Designing a minibinder against a HEPN domain-containing protein from Umezawaea

The starting design is a 71-residue minibinder that lays two helices and their connecting loop against a largely helical site on the target, a HEPN domain-containing protein from Umezawaea. All structures and binding changes described here are computed, not measured.

Target sequence: MNDRNVLDRLAHVERMLSDARTLDGVRVRCGAWLLRTTLERAVVALCAARCGPNGSMHAMLLSLPRYLDDDVAEDTAQLWHALCRAAHHHDYEIAPTVDELRGWHCDTARLADALLAELPDLLPRPRVEAGSRRRG

Starting binder: MSKFDIEFLEESFEFFKQLVIDYPDEMDEEDIEEFLDFFDDLVDESENFTEEDREYLKNLIKEFKEEVKRR

The two are predicted to dock like this:
């Protein structure tokens, strides 16, 4: 995985999970939110590189089977919906657990890696010549 | 417990500021506003904070919003 922004976010969630003193729902919601943004970054990068120009995350998720195995595309959409619910849960919903966050962290790392591996040009190029930033 | 929660939110806030510093071309104003709005909601919804703690954390959010507007 070559996206340093993605790697930094994943490492931060790993640090959250390693802190045994904190098991409250605030930390889990914050972690879920950060994982959602991480997954979104990978989806947007892939769709932008593959001429998937629509702007909604839902539409981009529906387009993923064009570029990925159906199972990977389905897993990505399902994880994204779970992370959205966890990050933006309503007062009447049950807050996500630490064990759920741990699973989501593992899944986000796996799926973000699969998404970013499908970028058509992974080698760095001179800024002027490369022009397009796939999420540098 | 309350002090520990404040330290977590401060650390998370500093992490996000570092992302903006490290990846300025990748973090637009809308991304930052989304994070700050989410963080604001977390502060409001936490049951463990005193009013002074909430005011402190809200000031961190406000100061960063103003820093972003100046870039």
């Amino acid at each position: 995985m070559n996206d340093r922004n993605v790697l930094d976010r994943l490492a931060h969630v790993e640090r959250m999970l390693s802190d045994a003193r904190t098991l409250d729902g605030v930390r889990v919601r914050c972690g879920a939110w950060l994982l959602r943004t991480t997954l979104e970054r990978a989806v947007v990068a892939l769709c932008a590189a593959r001429c998937g120009p629509n702007g909604s995350m839902h539409a981009m998720l529906l387009s993923l089977p064009r570029y990925l195995d159906d199972d990977v595309a389905e897993d990505t959409a399902q994880l994204w919906h779970a992370l959205c619910r966890a990050a933006h849960h309503h007062d009447y919903e049950i807050a996500p657990t630490v064990d759920e966050l741990r699973g989501w962290h593992c899944d986000t790392a796996r799926l973000a890696d699969a998404l970013l591996a499908e970028l058509p040009d992974l080698l760095p190029r001179p800024r002027v010549e490369a022009g397009s930033r796939r999420r540098g | 417990m309350s002090k520990f929660d404040i330290e977590f939110l401060e650390e998370s806030f500093e992490f996000f500021k570092q992302l903006v510093i490290d990846y300025p071309d990748e973090m637009d104003e809308e991304d930052i506003e989304e994070f700050l709005d989410f963080f604001d909601d977390l502060v409001d919804e936490s049951e463990n904070f005193t009013e002074e703690d909430r005011e402190y954390l809200k000031n961190l959010i406000k100061e960063f919003k103003e820093e972003v507007k100046r870039r």

From the binder's first helix, Phe8 rests against target Met16, Arg27 and Cys30, and Phe15 against target Asp8, Arg9, His12 and Leu34. In the loop, Tyr23 hydrogen-bonds to target Asp8 and the backbone of Arg4. The second helix brings Phe35 and Phe38 to target Trp33. Binder Asp5, Glu26, Glu34 and Glu45 form salt bridges with target Arg27, Arg41, Arg36 and Arg29, respectively. Each variant is made from, and compared with, the best design so far, called the parent sequence.

Variant 1. Changing phenylalanine 8 to isoleucine and leucine 19 to asparagine, both in the first helix, is computed to be unfavorable. Ile8 only grazes target Arg27, giving up the ring's contacts with Met16 and Cys30. Asn19 trades leucine's packing against target Arg9 for hydrogen bonds to Asn5 and Arg9. The new polar contacts probably fail to repay the lost packing.

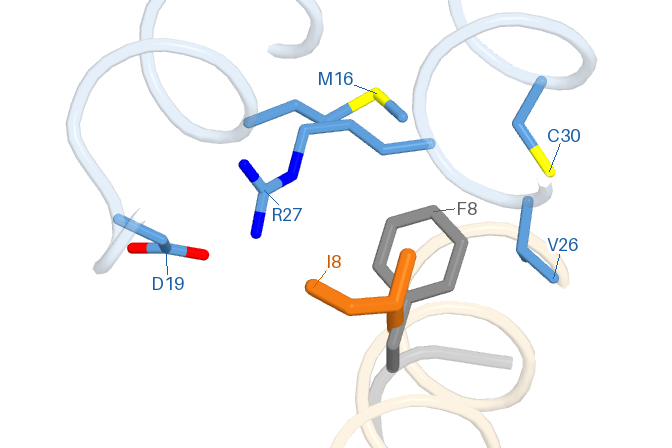
Phenylalanine 8 to isoleucine, with the old side chain in gray, the new one in orange, and target Met16, Asp19, Val26, Arg27 and Cys30 in blue. Here and below, any dashes link polar atoms that lie close in one sampled model; the description keeps to bonds found in a majority of the models.

Variant 2. Glutamate 34 to aspartate with glutamate 45 to aspartate, both in the second helix, is computed to be favorable. Asp34 keeps the contact with target Trp33 and the salt bridge to Arg36, and adds a hydrogen bond to Trp33, though it sits near the like-charged Glu40. Asp45 loses the bridge to target Arg29 in this model. The new hydrogen bond may explain the gain, but neither edit is tested alone. Both enter the parent sequence.

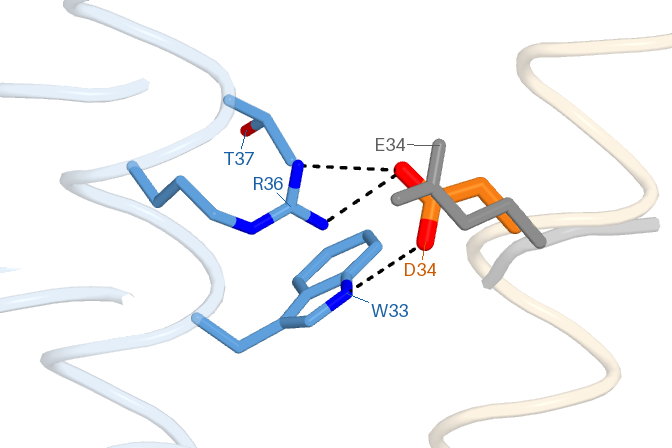
Glutamate 34 to aspartate, with target Trp33, Arg36 and Thr37.

Variant 3. Phenylalanine 8 to leucine, together with glutamate 26 to arginine in the loop, is computed to be strongly unfavorable. The complex cannot be modelled reliably, so only the old contacts offer clues. Leucine would cover less of the patch around target Met16 and Cys30, and arginine would put a positive charge where Glu26 paired with target Arg41.

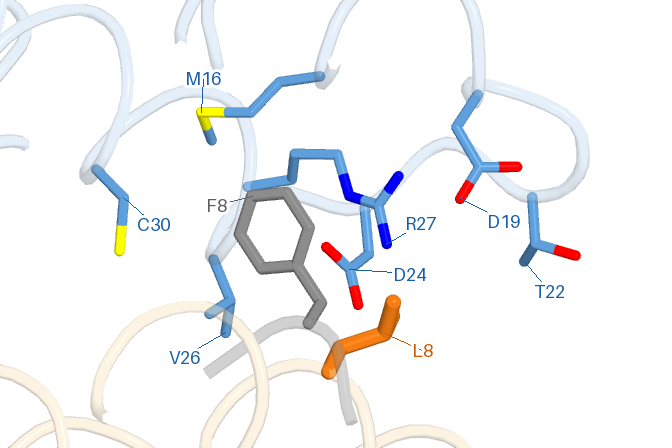
Phenylalanine 8 to leucine, with target Met16, Asp19, Thr22, Asp24, Val26, Arg27 and Cys30.

Variant 4. On its own, phenylalanine 15 to serine is computed to be strongly unfavorable. The binder no longer has a dependable placement. Serine is presumably too small and polar to replace a ring lying against target Asp8, Arg9, His12 and Leu34.

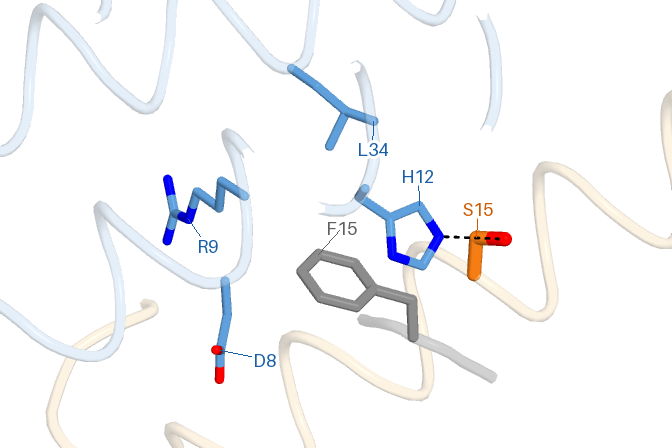
Phenylalanine 15 to serine, with target Asp8, Arg9, His12 and Leu34.

Variant 5. Pairing phenylalanine 4 to leucine with tyrosine 23 to asparagine is computed to be very unfavorable. Near the start of the first helix, position 4 exchanges packing against target Arg21 for a backbone hydrogen bond to Arg27. Asn23 just brushes target Asn5, losing tyrosine's packing and its hydrogen bonds to Arg4 and Asp8. That loss in the loop looks the likelier cause.

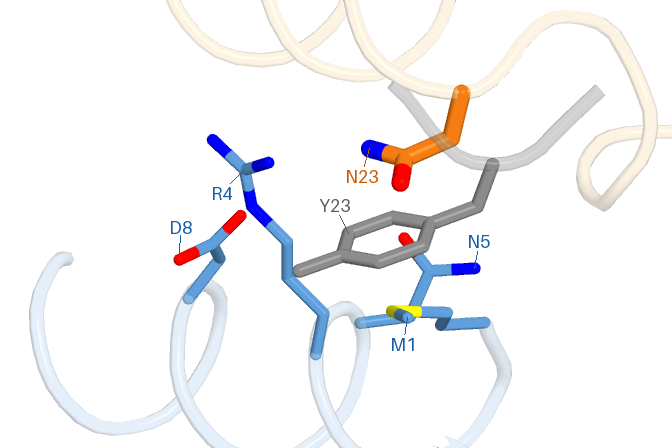
Tyrosine 23 to asparagine, with target Met1, Arg4, Asn5 and Asp8.

Variant 6. Leucine 9 to arginine and phenylalanine 16 to glutamine are together computed to be strongly unfavorable. In the parent sequence, these first-helix residues touch target Val26 and Trp33, respectively. The variant gives no trustworthy arrangement to inspect, but charged or polar side chains are plausibly poor partners for such nonpolar surfaces.

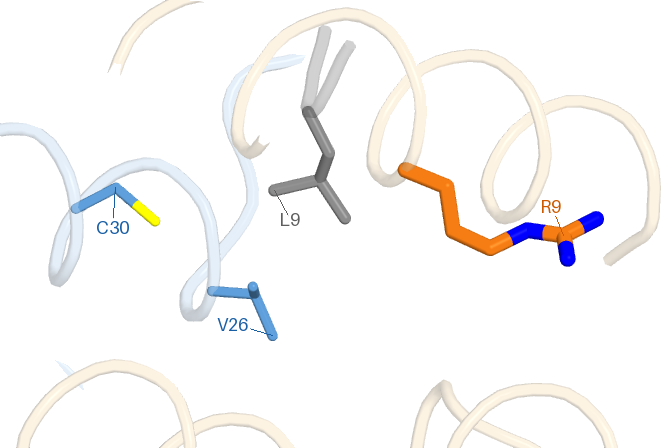
Leucine 9 to arginine, with target Val26 and Cys30.

Variant 7. The combination of phenylalanine 8 to glutamate and leucine 19 to lysine is computed to be highly unfavorable. Glu8 forms a salt bridge with target Arg27 but abandons the rest of the ring's patch. Lys19 leaves target Arg9 to pair with Asp8, close to the positive Arg4. As in the first variant, polar contacts seem a poor exchange for nonpolar packing.

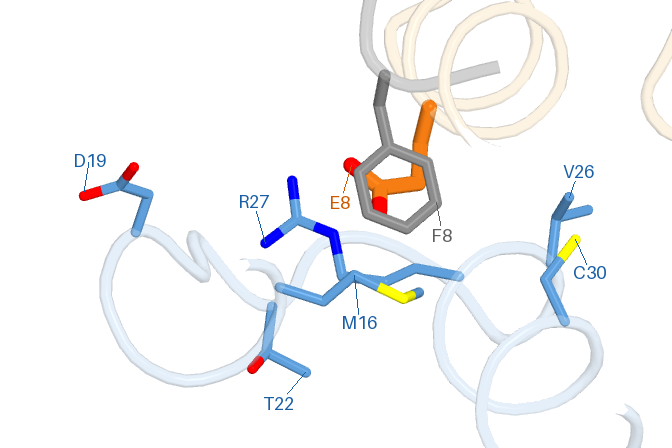
Phenylalanine 8 to glutamate, with target Met16, Asp19, Thr22, Val26, Arg27 and Cys30.

Variant 8. Aspartate 5 to serine, early in the first helix, is computed to be unfavorable. In the parent sequence, Asp5 lies against target Thr22 and Leu23 and hydrogen-bonds to the Leu23 backbone. Ser5 bonds to target Asp24 instead, and binder Phe4 and Phe8 also lose contacts with this target loop. The smaller side chain appears to hold the loop less well.

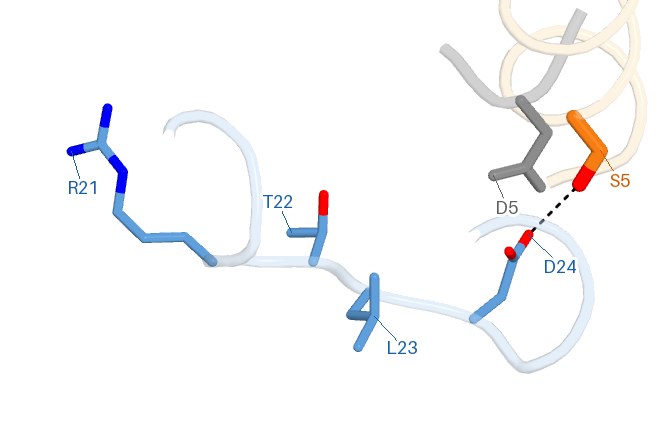
Aspartate 5 to serine, with target Arg21, Thr22, Leu23 and Asp24.

Variant 9. At the binder's N-terminus, methionine 1 to serine is computed to be favorable. Met1 only skims target Leu23 and Val26, and Ser1 makes no persistent contact, so the contacts do not explain the gain. The edit is carried forward.

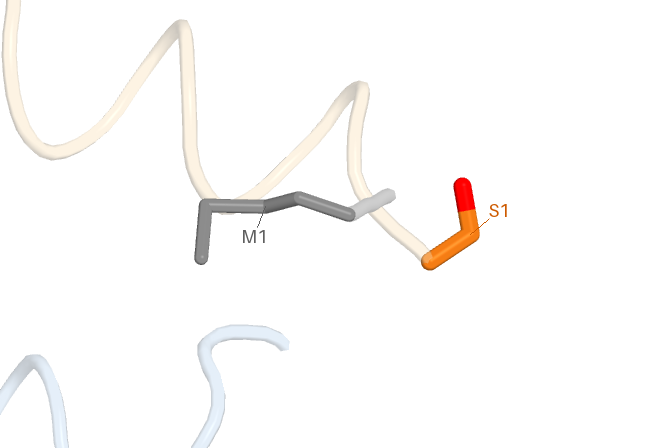
Methionine 1 to serine, with the old binder laid onto the new pose and no target residue near enough to draw.

Variant 10. Glutamate 11 to lysine in the first helix, with methionine 27 to phenylalanine in the loop, is computed to be strongly unfavorable. Lys11 removes a like-charge approach to target Asp19 but finds no stable partner, while Phe27 turns a glancing contact with target Arg9 into packing. Binder Asp34 also loses its packing against target Trp33. These changes do not readily account for so large a drop.

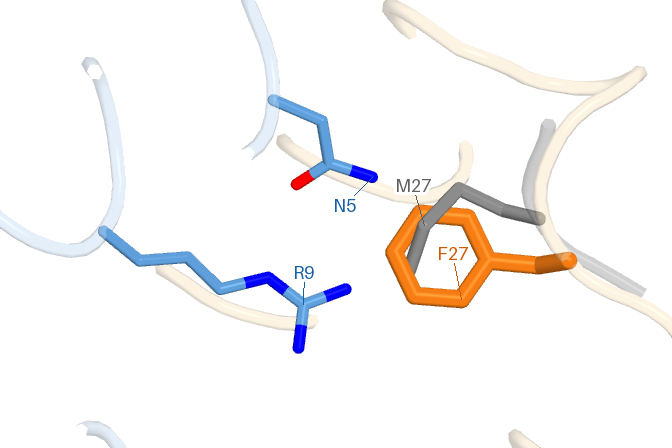
Methionine 27 to phenylalanine, with target Asn5 and Arg9.

Variant 11. Phenylalanine 15 to tryptophan is computed to be about neutral. The larger ring keeps target Arg9, His12 and Leu34 and lets go of Asp8. Set beside the serine result, this suggests the site needs a substantial ring but gains nothing from extra size. The parent sequence retains Phe15.

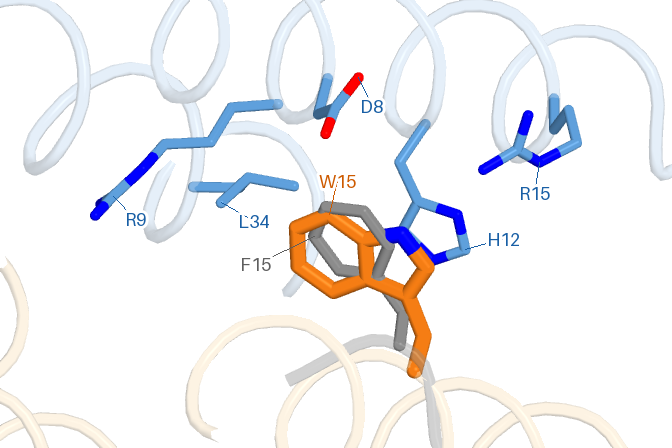
Phenylalanine 15 to tryptophan, with target Asp8, Arg9, His12, Arg15 and Leu34.

Variant 12. Changing leucine 19 to valine and leucine 42 to tyrosine is computed to be very unfavorable. The leucines, one on each helix, lie against target Arg9 and Arg29, respectively, and with both replaced the binder's placement becomes uncertain. Valine may reach too little, or tyrosine may crowd its site.

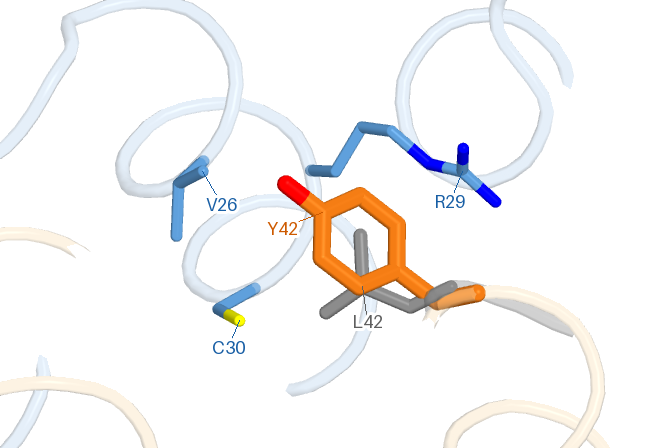
Leucine 42 to tyrosine, with the variant laid onto the earlier design's pose and target Val26, Arg29 and Cys30 shown.

Variant 13. Two loop edits, tyrosine 23 to serine and glutamate 26 to tyrosine, are computed to be strongly unfavorable. Ser23 has no lasting target contact. Tyr26 lies against target Asn5 and Arg9 and hydrogen-bonds to Arg9 and, through backbone, Arg41, while binder Phe15 loses touch with target Asp8 and Arg9. A tyrosine here apparently cannot stand in for the one at position 23.

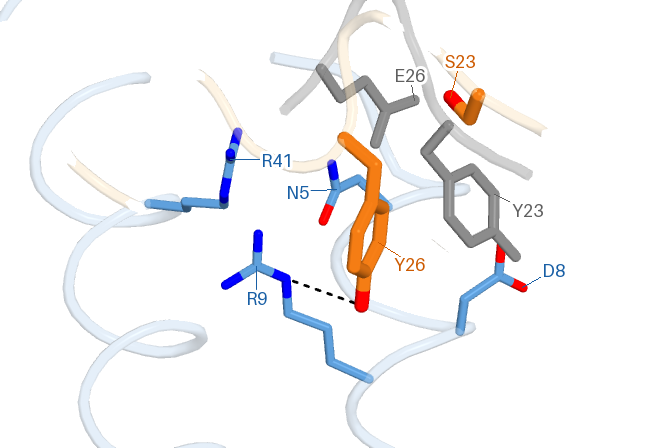
Glutamate 26 to tyrosine and tyrosine 23 to serine, with the old binder laid onto the new pose and target Asn5, Asp8, Arg9 and Arg41 shown.

Variant 14. Leucine 42 to proline, plus glutamate 47 to histidine in the loop after the second helix, is computed to be highly unfavorable. The binder sits differently, and neither new residue keeps hold of the target. Pro42 loses leucine's contact with target Arg29 and probably disrupts the helix, outweighing any relief from removing Glu47's charge near target Asp91.

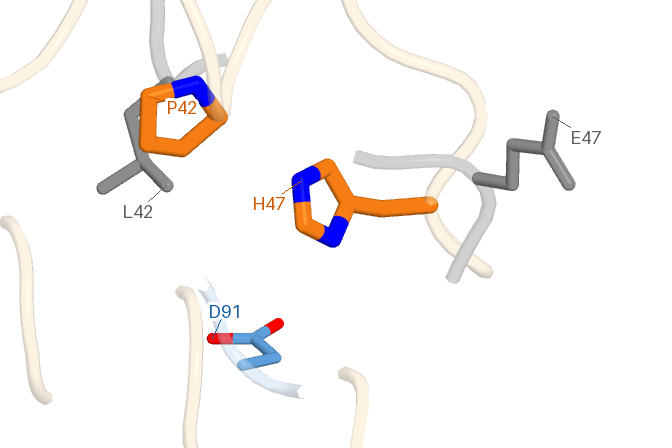
Glutamate 47 to histidine and leucine 42 to proline, with the old binder laid onto the new pose and target Asp91 shown.

Variant 15. Aspartate 5 to isoleucine with serine 12 to phenylalanine, both in the first helix, is computed to be favorable. Ile5 gives up the hydrogen bond to the target Leu23 backbone but nestles against Leu23, Asp24 and Val26. Where Ser12 hardly reached target His12 and Met16, Phe12 covers Met16, Cys30 and Trp33. Binder Glu7 and Glu11 also gain salt bridges to target Arg21. Broader nonpolar contact is the likely reason, though the credit cannot be divided. Both edits join the parent sequence.

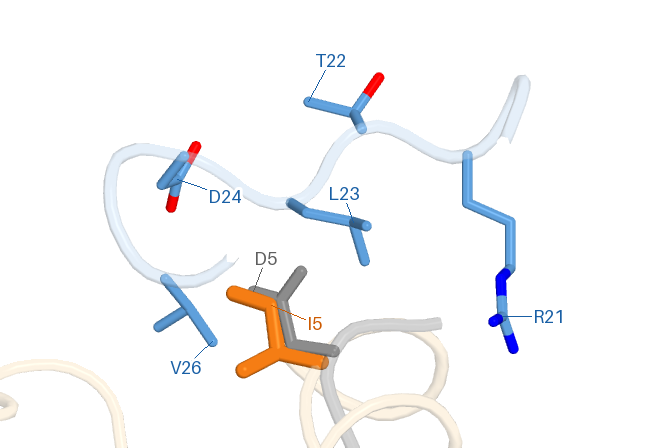
Aspartate 5 to isoleucine, with target Arg21, Thr22, Leu23, Asp24 and Val26.

Variant 16. Phenylalanine 15 to lysine and phenylalanine 38 to methionine are jointly computed to be strongly unfavorable. Lys15 pairs with target Asp8 and still touches His12, but loses Arg9 and Leu34. In the second helix, Met38 keeps only target Trp33, releasing Arg29, Cys30 and Ala87. A salt bridge again seems unable to make up for lost aromatic packing.

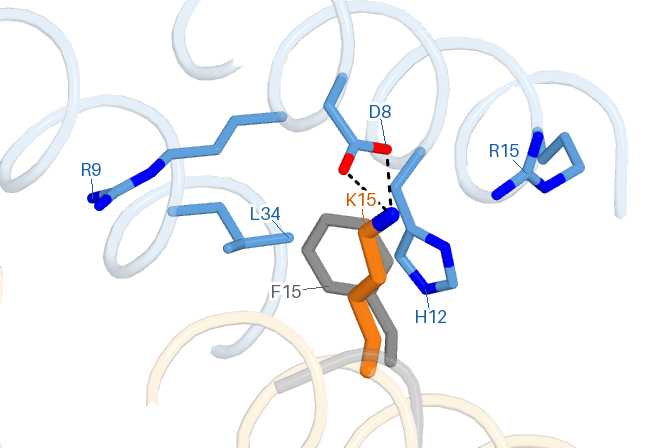
Phenylalanine 15 to lysine, with target Asp8, Arg9, His12, Arg15 and Leu34.

The best design is variant 15, which carries Ser1, Ile5, Phe12, Asp34 and Asp45. It is computed to be far more favorable than the start, with a confidently predicted interface in which Asp45 does form a salt bridge with target Arg29.

Final binder: SSKFIIEFLEEFFEFFKQLVIDYPDEMDEEDIEDFLDFFDDLVDDSENFTEEDREYLKNLIKEFKEEVKRR

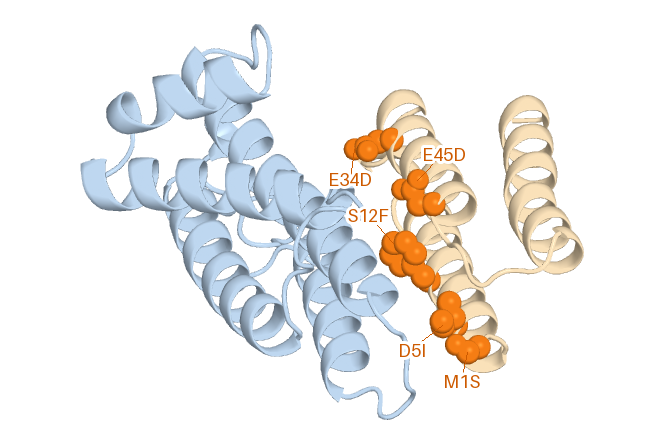
The final complex, with the target in pale blue, the binder in pale orange, and side chains that differ from the start as orange spheres.

For this target, the predictions favor a broad aromatic face: binder Phe8, Phe12, Phe16, Phe35 and Phe38 over the surface around target Met16, Cys30 and Trp33, and phenylalanine or tryptophan at position 15 against target His12 and Leu34. Position 15 has the most direct evidence, since most others change only in pairs and Phe35 is never varied. Around this core they favor aliphatic side chains at binder positions 5, 9, 19 and 42, Tyr23 reaching target Arg4 and Asp8, and acidic residues at positions 7, 11, 26, 34 and 45 facing target arginines. They argue against shrinking the rings, trading nonpolar packing for an isolated hydrogen bond or salt bridge, and putting proline in the second helix.